# Side-chain swaps in an antibody Fv directed at a RelE/ParE family toxin

The target is a RelE/ParE family toxin from a type II toxin-antitoxin system of Eubacteriales. The site combines a partly hydrophobic helical face with neighbouring strands and loops that carry charged and polar side chains.

Target sequence: MNVKYRPSAIFDIESTAGYMEHELGNENAARKFRTRILQGISLLKKQPMMGMLLKERFDEIETEIRFFIIDKQIVFYEVNAAIEQIEVIRVLDSRTDYLALLFSQD

The binder is an antibody Fv, made of the variable domains of a heavy chain (HC) and a light chain (LC).

Starting sequences: VH: EVQLQQFGAELVKPGASVKISCKASGYTSTNFVYDWVKQSHGKSLEWIGDIGTFSGEIVYNQKFKGKATLTVDKSSSTAYMELRSLTSEDTAIYYCARYYLIYDYHWGQGTSVTVSS VL: DIVMTQSPSSLSVSAGEKVTMSCKSSQSLYFSHYKYNYLAWYQQKPGQPPKLLISGASTRASGVPDRFTGSGSGTDFTLTISSVQAEDLAVYYCQNPDEFTVTFGAGTKLELK

Predicted complex (target, then binder):
């Protein structure tokens, strides 16, 4: 299956890496973070159903969004089997109010 | 419901190693992070490192590199920490904590390690 | 590395009094992308493991009473207990859970008179 990133997911990854590089002064950690996240997401190409359905973890949420965790980051994605596509929606820190961020338009 | 089981005490000699276990009970999704924290008597908490069960990625506090080794056994839902070349400075309570998401963050009761001749 | 400085080191108060304690970090903990401060507060009662009270500087964890309030942003953070109860006897730690390290403050010990 093909993996497509929403602009918001790319912005999530690059904002976190930018924070590491610029605010924390750690260019090597930013590079390692990008590599680890992209490598983990690439596993979806062969295992599109490896993430848990969000509605199975959070009873009151009606969605087909799936998620899995890479270290302390949550990858939210959807599978569209009809067009053989995986869409990465957000990549959010698990310590934040990630559900509010995921479903917020602001 | 998740509960983390740690043994209460370990008495060891200087220069030896000890391996502390942290066993999770209950059934949840497979992707966890186990944190390890040291607390010497009357002192603050020190983060030792963490290990993620998804990739096996380990992050160590630089102070504990070479002292601690973190592992997990997914089949038994057990995290381990081995401390090597023990000295009196290693006498402390060692906590494990497991989190999946912010609402699934649980701590063990701690293992007291005493290094004495 | 980020240094977390807590003050005071100890407090002695009567039940029902308001308590305020401070945590200061050597650099900003605010990440504008998430509008989030990487600052947590923990309570450790005698003989028990630490318990999460506050995440993101101001968000109470599940089951934490309303009398506990976290505030502040950037480098200056405050934990307030509006009316101290006997069960609040503990050491309170601030924590910066960074991507690479986790740093705790030295703690503020709350004692009841």
């Amino acid at each position: 299956m093909n993996v497509k990133y929403r602009p918001s997911a790319i912005f999530d990854i690059e904002s976190t890496a930018g924070y590491m590089e610029h605010e924390l002064g750690n260019e090597n950690a930013a590079r390692k973070f990008r590599t680890r996240i992209l490598q983990g997401i690439s596993l979806l190409k062969k295992q599109p159903m490896m993430g848990m359905l969000l509605k199975e973890r959070f009873d009151e949420i009606e969605t087909e969004i799936r998620f899995f965790i890479i270290d302390k980051q949550i990858v939210f994605y959807e599978v569209n089997a009809a067009i053989e596509q995986i869409e990465v929606i957000r990549v959010l820190d698990s310590r934040t109010d990630y559900l509010a961020l995921l479903f917020s338009q602001d | 419901e998740v509960q983390l089981q740690q043994f209460g005490a370990e008495l060891v000699k200087p220069g030896a190693s000890v391996k502390i276990s942290c066993k999770a009970s209950g059934y949840t999704s497979t992707n966890f992070v186990y944190d390890w924290v040291k607390q010497s008597h009357g002192k603050s908490l020190e983060w030792i490192g963490d290990i993620g069960t998804f990739s096996g990625e380990i992050v160590y506090n630089q102070k504990f590199k070479g002292k601690a080794t973190l592992t997990v056994d997914k089949s038994s839902s057990t995290a381990y920490m081995e401390l090597r070349s023990l000295t009196s400075e290693d006498t402390a309570i060692y906590y494990c904590a497991r989190y999946y998401l912010i609402y699934d963050y649980h701590w063990g009761q701690g293992t007291s390690v005493t290094v004495s001749s | 590395d980020i240094v977390m400085t807590q003050s005071p080191s100890s407090l002695s108060v009567s039940a029902g009094e308001k308590v305020t304690m401070s945590c200061k970090s050597s650099q900003s903990l605010y990440f504008s992308h998430y509008k989030y401060n990487y600052l947590a507060w923990y309570q450790q009662k005698p003989g028990q493991p630490p318990k999460l009270l506050i995440s993101g500087a101001s968000t109470r964890a599940s089951g934490v009473p309303d009398r506990f309030t976290g505030s502040g942003s950037g480098t200056d953070f405050t934990l307030t207990i509006s009316s101290v109860q006997a069960e609040d006897l503990a050491v309170y730690y601030c924590q910066n859970p960074d991507e690479f390290t986790v740093t705790f403050g030295a703690g503020t010990k709350l004692e009841l008179k």

Residues are numbered sequentially along each chain, not by an antibody scheme. All structures and binding effects are computed rather than measured, and may be mistaken. Each variant is built on the running best, initially the starting design, and compared with it.

## LC Glu99→Phe

With LC Glu99→Phe, predicted affinity for the target improves. The glutamate in CDR-L3 forms a salt bridge with target Arg95, hydrogen-bonds to Gln73 and touches Met20, but also lies near the like charge of target Asp93. Phenylalanine instead rests against target Thr16, Tyr19 and Met20, and a backbone hydrogen bond appears between HC Ile102 and target Ser94.

Covering this helical patch and relieving repulsion plausibly outweigh the lost polar bonds. The variant becomes the running best.

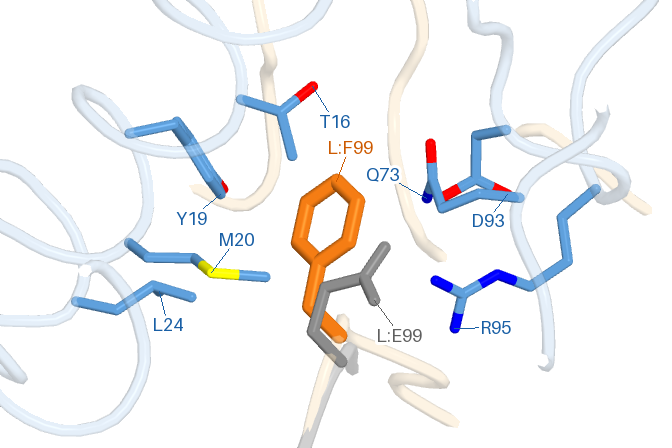
LC Glu99→Phe, with the old side chain in gray, the new one in orange and target residues, including Thr16, Tyr19, Met20 and Arg95, in blue. Only one of the repeated predictions is pictured each time, with dashes for its possible hydrogen bonds; the text goes by what most predictions agree on, which may be fewer bonds.

## LC Thr59→Ser + LC Pro97→Lys

The LC Thr59→Ser + LC Pro97→Lys variant gives about the same predicted affinity. Position 59 in CDR-L2 makes no lasting target contact with either side chain. Position 97 in CDR-L3 bonds to target Arg95 through its backbone, which lysine preserves. Elsewhere, new LC contacts with target Lys72 and Arg95 may offset those that HC Tyr99 loses with Ser94 and Arg95. Neither swap is kept.

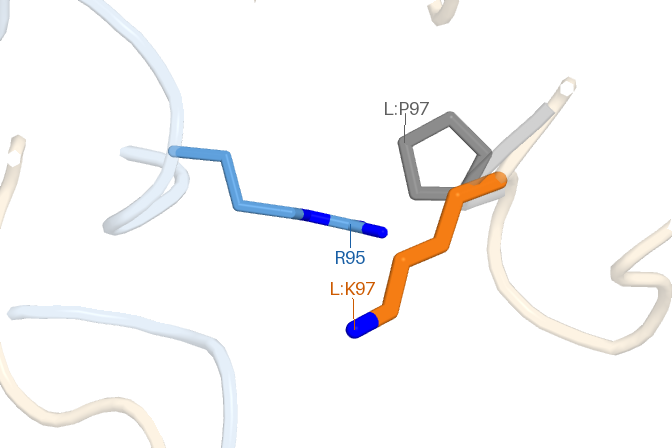
LC Pro97→Lys beside target Arg95.

## LC Asp98→Gly + LC Phe99→Met

Versus the running best, LC Asp98→Gly + LC Phe99→Met is predicted to bind about equally well. Glycine retains the backbone hydrogen bond to target Arg95. Methionine reaches Tyr19 but not the rest of the target's helical patch, and LC Phe100 loses target Leu24 and Asn26. New backbone bonds from HC Phe54 and Ser55 to target Asp71 may compensate. The pair is not carried forward.

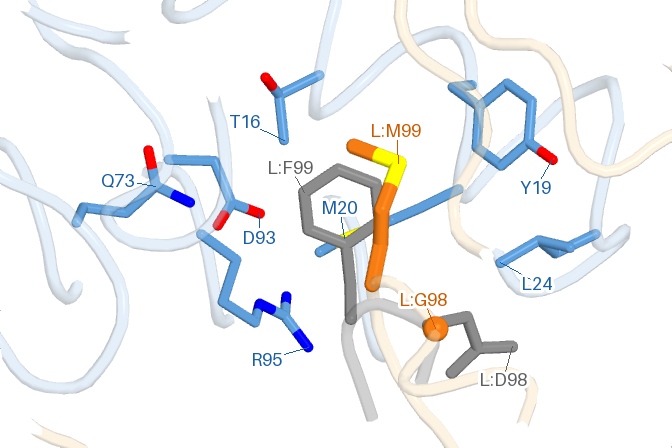
LC Asp98→Gly + LC Phe99→Met with target Thr16, Tyr19, Met20, Leu24 and Arg95.

## LC Tyr34→Ser

In the model, LC Tyr34→Ser appears to compromise binding severely. This CDR-L1 tyrosine lies against target Leu92, Asp93, Thr96 and Leu101 and hydrogen-bonds to the Asp93 backbone. Serine only grazes Thr96 and Leu101. Nearby, LC Phe31 loses target Thr16, and LC Tyr38 loses its bond to target Asp93. Serine retains a hydroxyl but probably lacks the reach and surface to replace the ring, and Tyr34 stays.

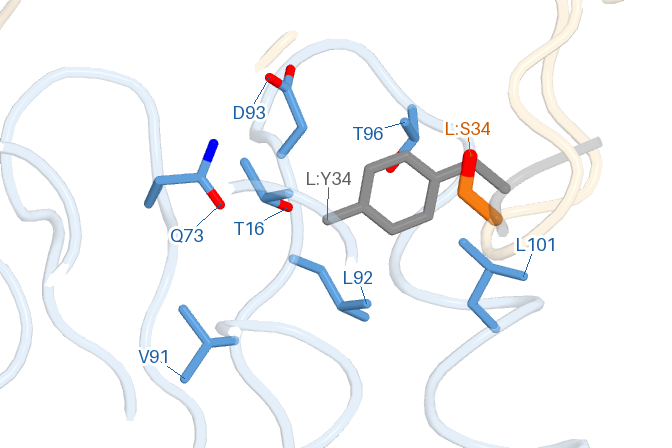
LC Tyr34→Ser with target Leu92, Asp93, Thr96 and Leu101.

## HC Phe54→Tyr

The HC Phe54→Tyr variant's predicted affinity decreases. Phenylalanine in CDR-H2 contacts target Gly40, Phe68 and Ile70, while tyrosine exchanges Phe68 for Leu43. The added hydroxyl finds no hydrogen-bond partner on the target and may be costly to desolvate, although the contacts alone do not settle the cause. The swap is dropped.

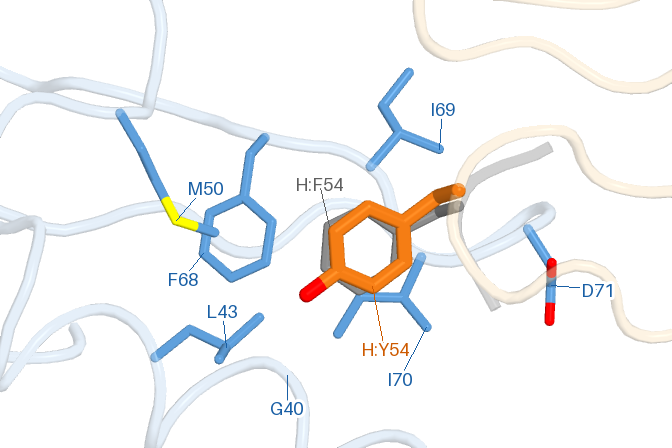
HC Phe54→Tyr with target Gly40, Leu43, Phe68 and Ile70.

## HC Asp104→Glu

With HC Asp104→Glu, computed affinity is maintained. The CDR-H3 aspartate forms a salt bridge with target Arg57, whereas the longer glutamate has no persistent target contact. LC Tyr38 gains contact with target Arg95. Either this makes up the difference or the bridge contributes little, as is common for ion pairs exposed to water. Asp104 is retained.

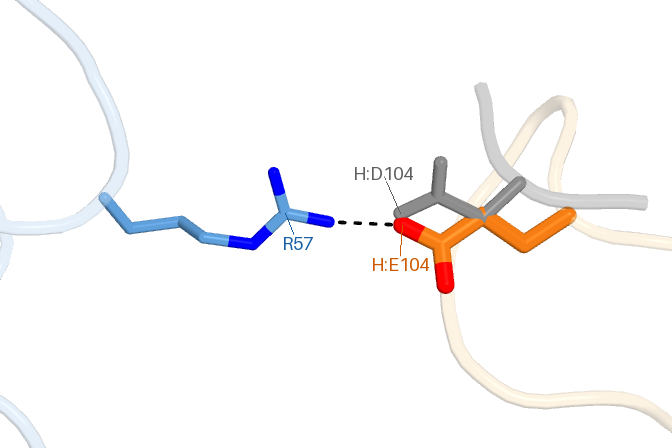
HC Asp104→Glu beside target Arg57.

## LC Asp98→Trp

LC Asp98→Trp leads to a predicted loss of affinity. Tryptophan reaches target Tyr19 and Leu24, but the backbone bond to target Arg95 disappears. LC Phe99 also loses Tyr19, and LC Phe100 loses Leu24 and Asn26. The bulky indole seems to compete for target surface that its CDR-L3 neighbours already cover, and it is not kept.

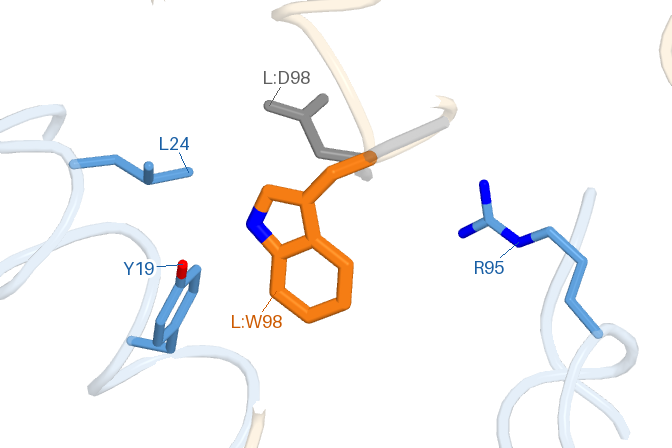
LC Asp98→Trp with target Tyr19, Leu24 and Arg95.

## HC Phe54→Thr

Versus the running best, HC Phe54→Thr is expected to be the stronger binder. Threonine gives up target Gly40 and Phe68, stays against Ile70 and adds a hydrogen bond to the Ile69 backbone. Elsewhere, LC Phe100 gains target Lys32 and Phe33, while HC Val33 and Ser55 lose target Asp71, and Ser55 also loses Arg36.

Since tyrosine fares worse here, a hydroxyl alone is not enough. A short side chain may be what places it within reach of the target backbone. This variant becomes the running best.

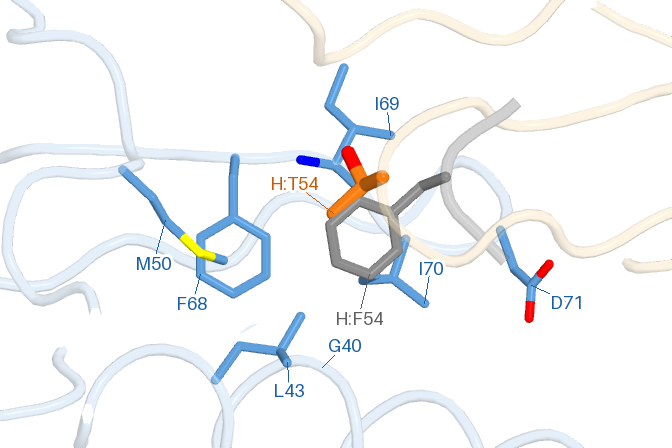
HC Phe54→Thr with target Gly40, Phe68, Ile69 and Ile70.

## LC Tyr38→Trp

The calculation suggests that LC Tyr38→Trp greatly weakens binding. Either ring at this CDR-L1 position lies against target Asp93 and Arg95, but only tyrosine hydrogen-bonds to Asp93. The salt bridge between HC Asp35 and target Lys72 is also lost, while HC contacts form with target Ile69 and Asp71. The missing hydroxyl and a shift around the larger ring may both contribute. Tyr38 stays.

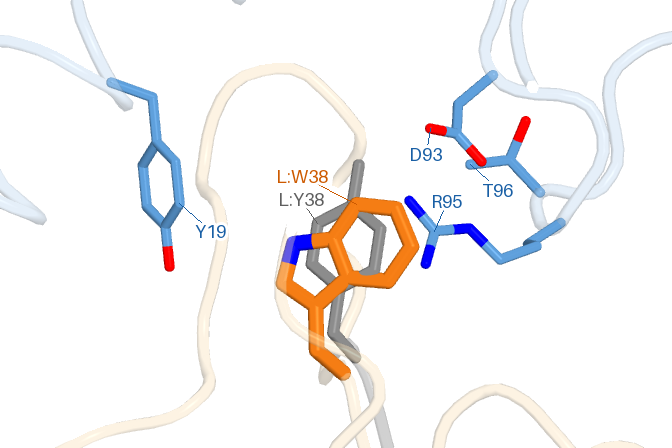
LC Tyr38→Trp with target Tyr19, Asp93, Arg95 and Thr96.

## LC Pro97→Thr

The LC Pro97→Thr variant's modelled affinity is essentially unchanged. Threonine loses proline's packing against target Arg95 but keeps the backbone hydrogen bond, suggesting again that the main chain matters most here. HC Tyr99 lets go of target Ser94, while LC Tyr38 gains target Tyr19. The running best stands.

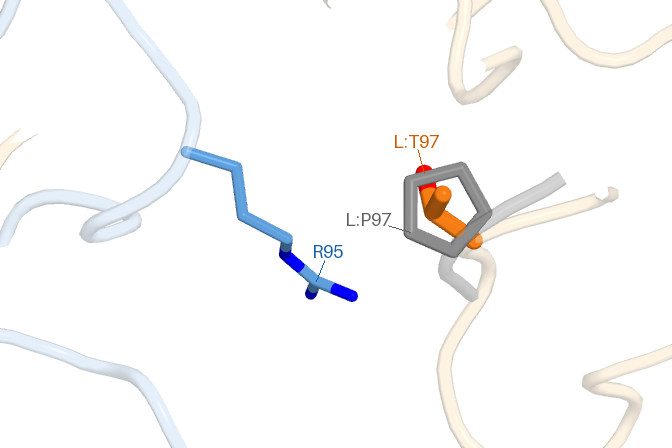
LC Pro97→Thr beside target Arg95.

## HC Tyr103→Asp + LC Pro97→Asn

With HC Tyr103→Asp + LC Pro97→Asn, predicted affinity improves. The CDR-H3 tyrosine has no stable target contact, whereas aspartate forms a salt bridge with target Arg57. Asparagine keeps the backbone bond to target Arg95 without proline's packing. Contacts with target Lys32, Phe58 and the Ser94 backbone are lost elsewhere.

The new charge pair is a plausible source of the gain, but neither swap is tested alone, so their shares are unknown. Both enter the running best.

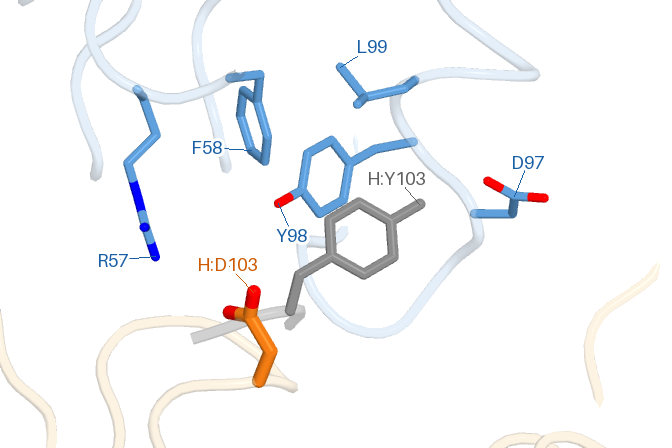
HC Tyr103→Asp with target Arg57, Phe58 and Tyr98.

## HC Ser55→Tyr + LC Tyr34→Gly

HC Ser55→Tyr + LC Tyr34→Gly comes out level in predicted affinity. Glycine gives up the bonds to the backbone of target Val91 and Asp93 and nearly all the surrounding packing, and LC Tyr36 loses its bond to target Arg95. In CDR-H2, tyrosine replaces an unengaged serine, bonding to the target Arg36 backbone and lying against Gln39, Gly40, Leu43 and Ile70.

Given the cost of serine at LC position 34, a gain on one chain may be masking a loss on the other. Neither swap is kept.

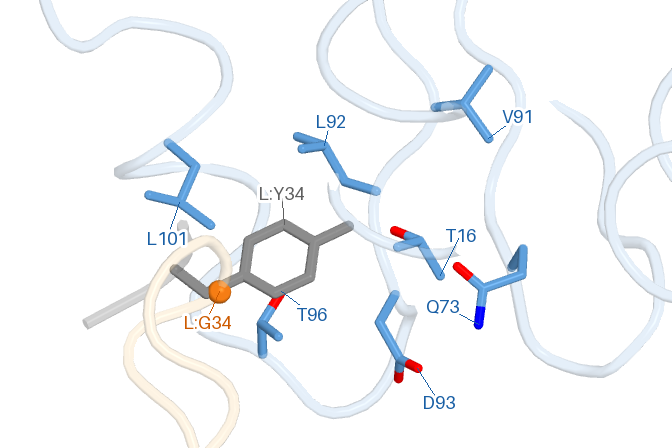
LC Tyr34→Gly with target Val91, Leu92, Asp93, Thr96 and Leu101.

## LC Phe100→Val

Against the running best, LC Phe100→Val is predicted to be a comparable binder. Valine in this CDR-L3 position retains target Met20, Leu24 and Ala29 and loses Asn26, while LC Phe99 gains target Gln73. A smaller hydrophobic side chain seems sufficient for the nonpolar part of this patch. Phe100 remains in place.

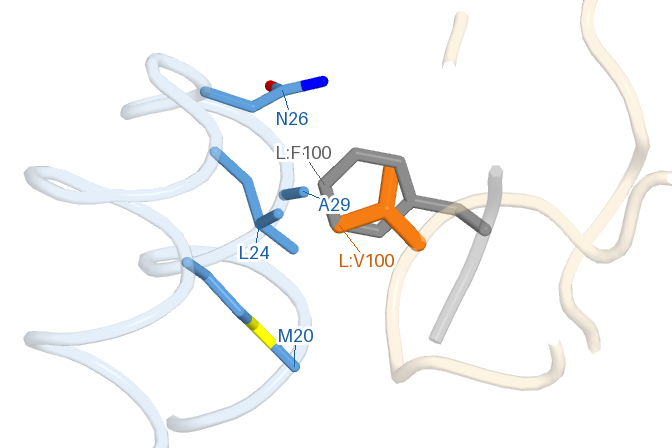
LC Phe100→Val with target Met20, Leu24, Asn26 and Ala29.

## LC Tyr36→Gln

In the model, LC Tyr36→Gln appears to weaken binding. Glutamine in CDR-L1 preserves the hydrogen bond to the target Arg95 backbone and the contact with Thr96. However, neither it nor HC Ile102 now packs against Arg95. A flat ring is a good partner for arginine, and the hydrogen bond apparently cannot make up for its absence. The swap is discarded.

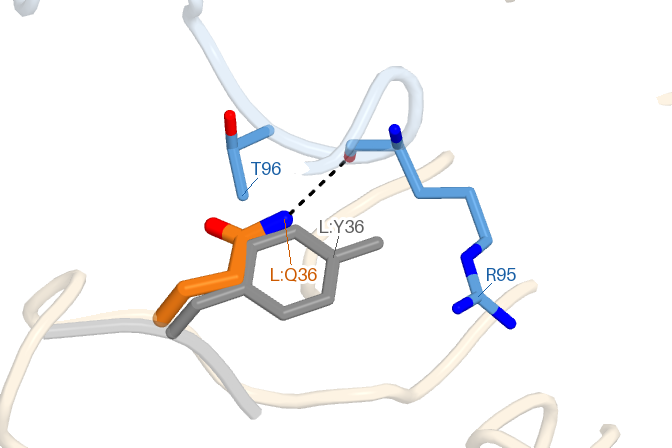
LC Tyr36→Gln with target Arg95 and Thr96.

## HC Val33→Ser + HC Leu101→Lys

The computed affinity of HC Val33→Ser + HC Leu101→Lys falls. Valine in CDR-H1 rests against target Lys72, which serine hardly reaches. Leucine in CDR-H3 contacts target Ile74, whereas lysine merely brushes the like-charged target Arg57. HC Tyr99 and Tyr100 also lose contacts, though others form nearby. Reduced nonpolar packing is a likely cause, but it cannot be assigned to one swap. Both are dropped.

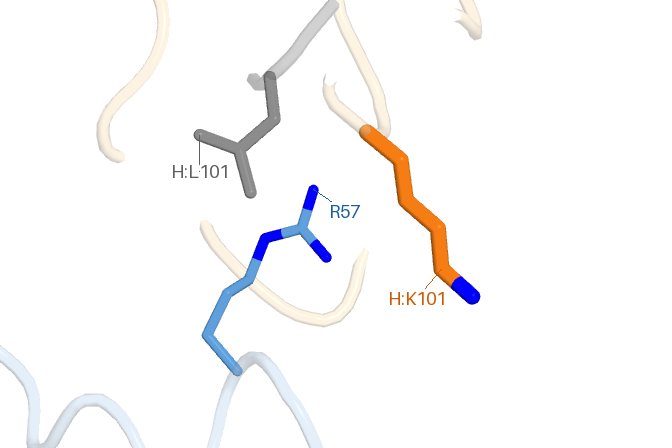
HC Leu101→Lys near target Arg57, with the old binder superimposed on the new pose.

## LC Phe99→Gln

LC Phe99→Gln gives a predicted affinity loss. Glutamine recovers the starting glutamate's hydrogen bond to target Gln73 but leaves Thr16, Tyr19 and Met20. Because glutamine is neutral, this suggests that phenylalanine's advantage involves packing and goes beyond removing a charge near target Asp93. Phe99 stays.

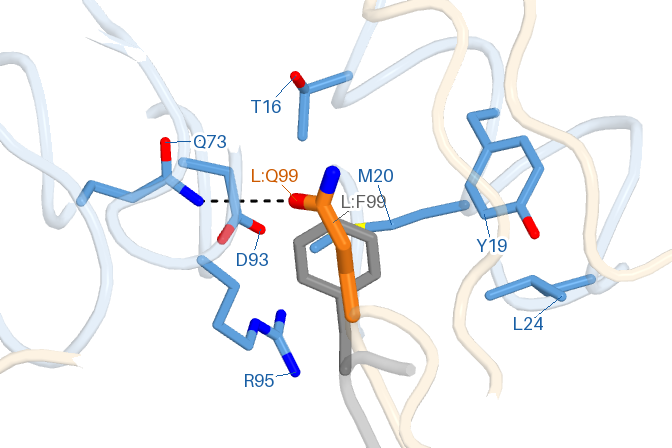
LC Phe99→Gln with target Thr16, Tyr19, Met20 and Gln73.

## HC Tyr99→His

Versus the running best, HC Tyr99→His is expected to be the weaker binder. Histidine in CDR-H3 still touches target Lys72 but loses the hydrogen bond to Ser94, probably because it is shorter. Gains elsewhere, including a salt bridge from HC Asp50 to target Lys72, do not appear to compensate. Tyr99 is retained.

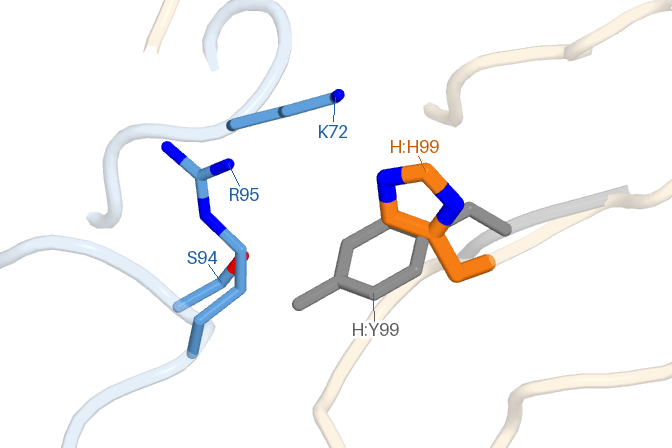
HC Tyr99→His with target Lys72, Ser94 and Arg95.

## LC Glu99→Phe + HC Phe54→Thr + HC Tyr103→Asp + LC Pro97→Asn

The overall best design carries these four swaps. It is predicted to bind far better than the starting design, and its interface is modelled with confidence.

Final sequences: VH: EVQLQQFGAELVKPGASVKISCKASGYTSTNFVYDWVKQSHGKSLEWIGDIGTTSGEIVYNQKFKGKATLTVDKSSSTAYMELRSLTSEDTAIYYCARYYLIDDYHWGQGTSVTVSS VL: DIVMTQSPSSLSVSAGEKVTMSCKSSQSLYFSHYKYNYLAWYQQKPGQPPKLLISGASTRASGVPDRFTGSGSGTDFTLTISSVQAEDLAVYYCQNNDFFTVTFGAGTKLELK

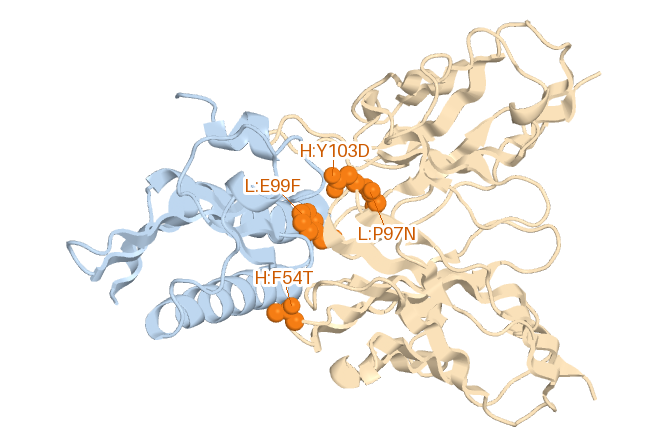
The final complex, with the target in pale blue, the binder in pale orange and side chains that differ from the start as orange spheres.

## What the predictions favor

Around target residues 91 to 96, the predictions favor tyrosines at LC positions 34, 36 and 38, where each combines packing with hydrogen bonding, and at HC position 99, which reaches target Ser94. The target's helical face suits hydrophobic residues at LC positions 99 and 100: phenylalanine at the first, and phenylalanine or valine at the second.

Threonine is preferred at HC position 54, where it can bond to the target Ile69 backbone. Aspartate at HC position 103, facing target Arg57, is favored together with LC Asn97, although position 97 bonds through its backbone and accepts varied side chains.

The predictions disfavor tryptophan at LC positions 38 and 98, tyrosine at HC position 54, glutamate or glutamine at LC position 99, and making HC Val33 and Leu101 polar together. They also argue against trading the contacting tyrosines for smaller polar residues, even when a hydrogen bond survives.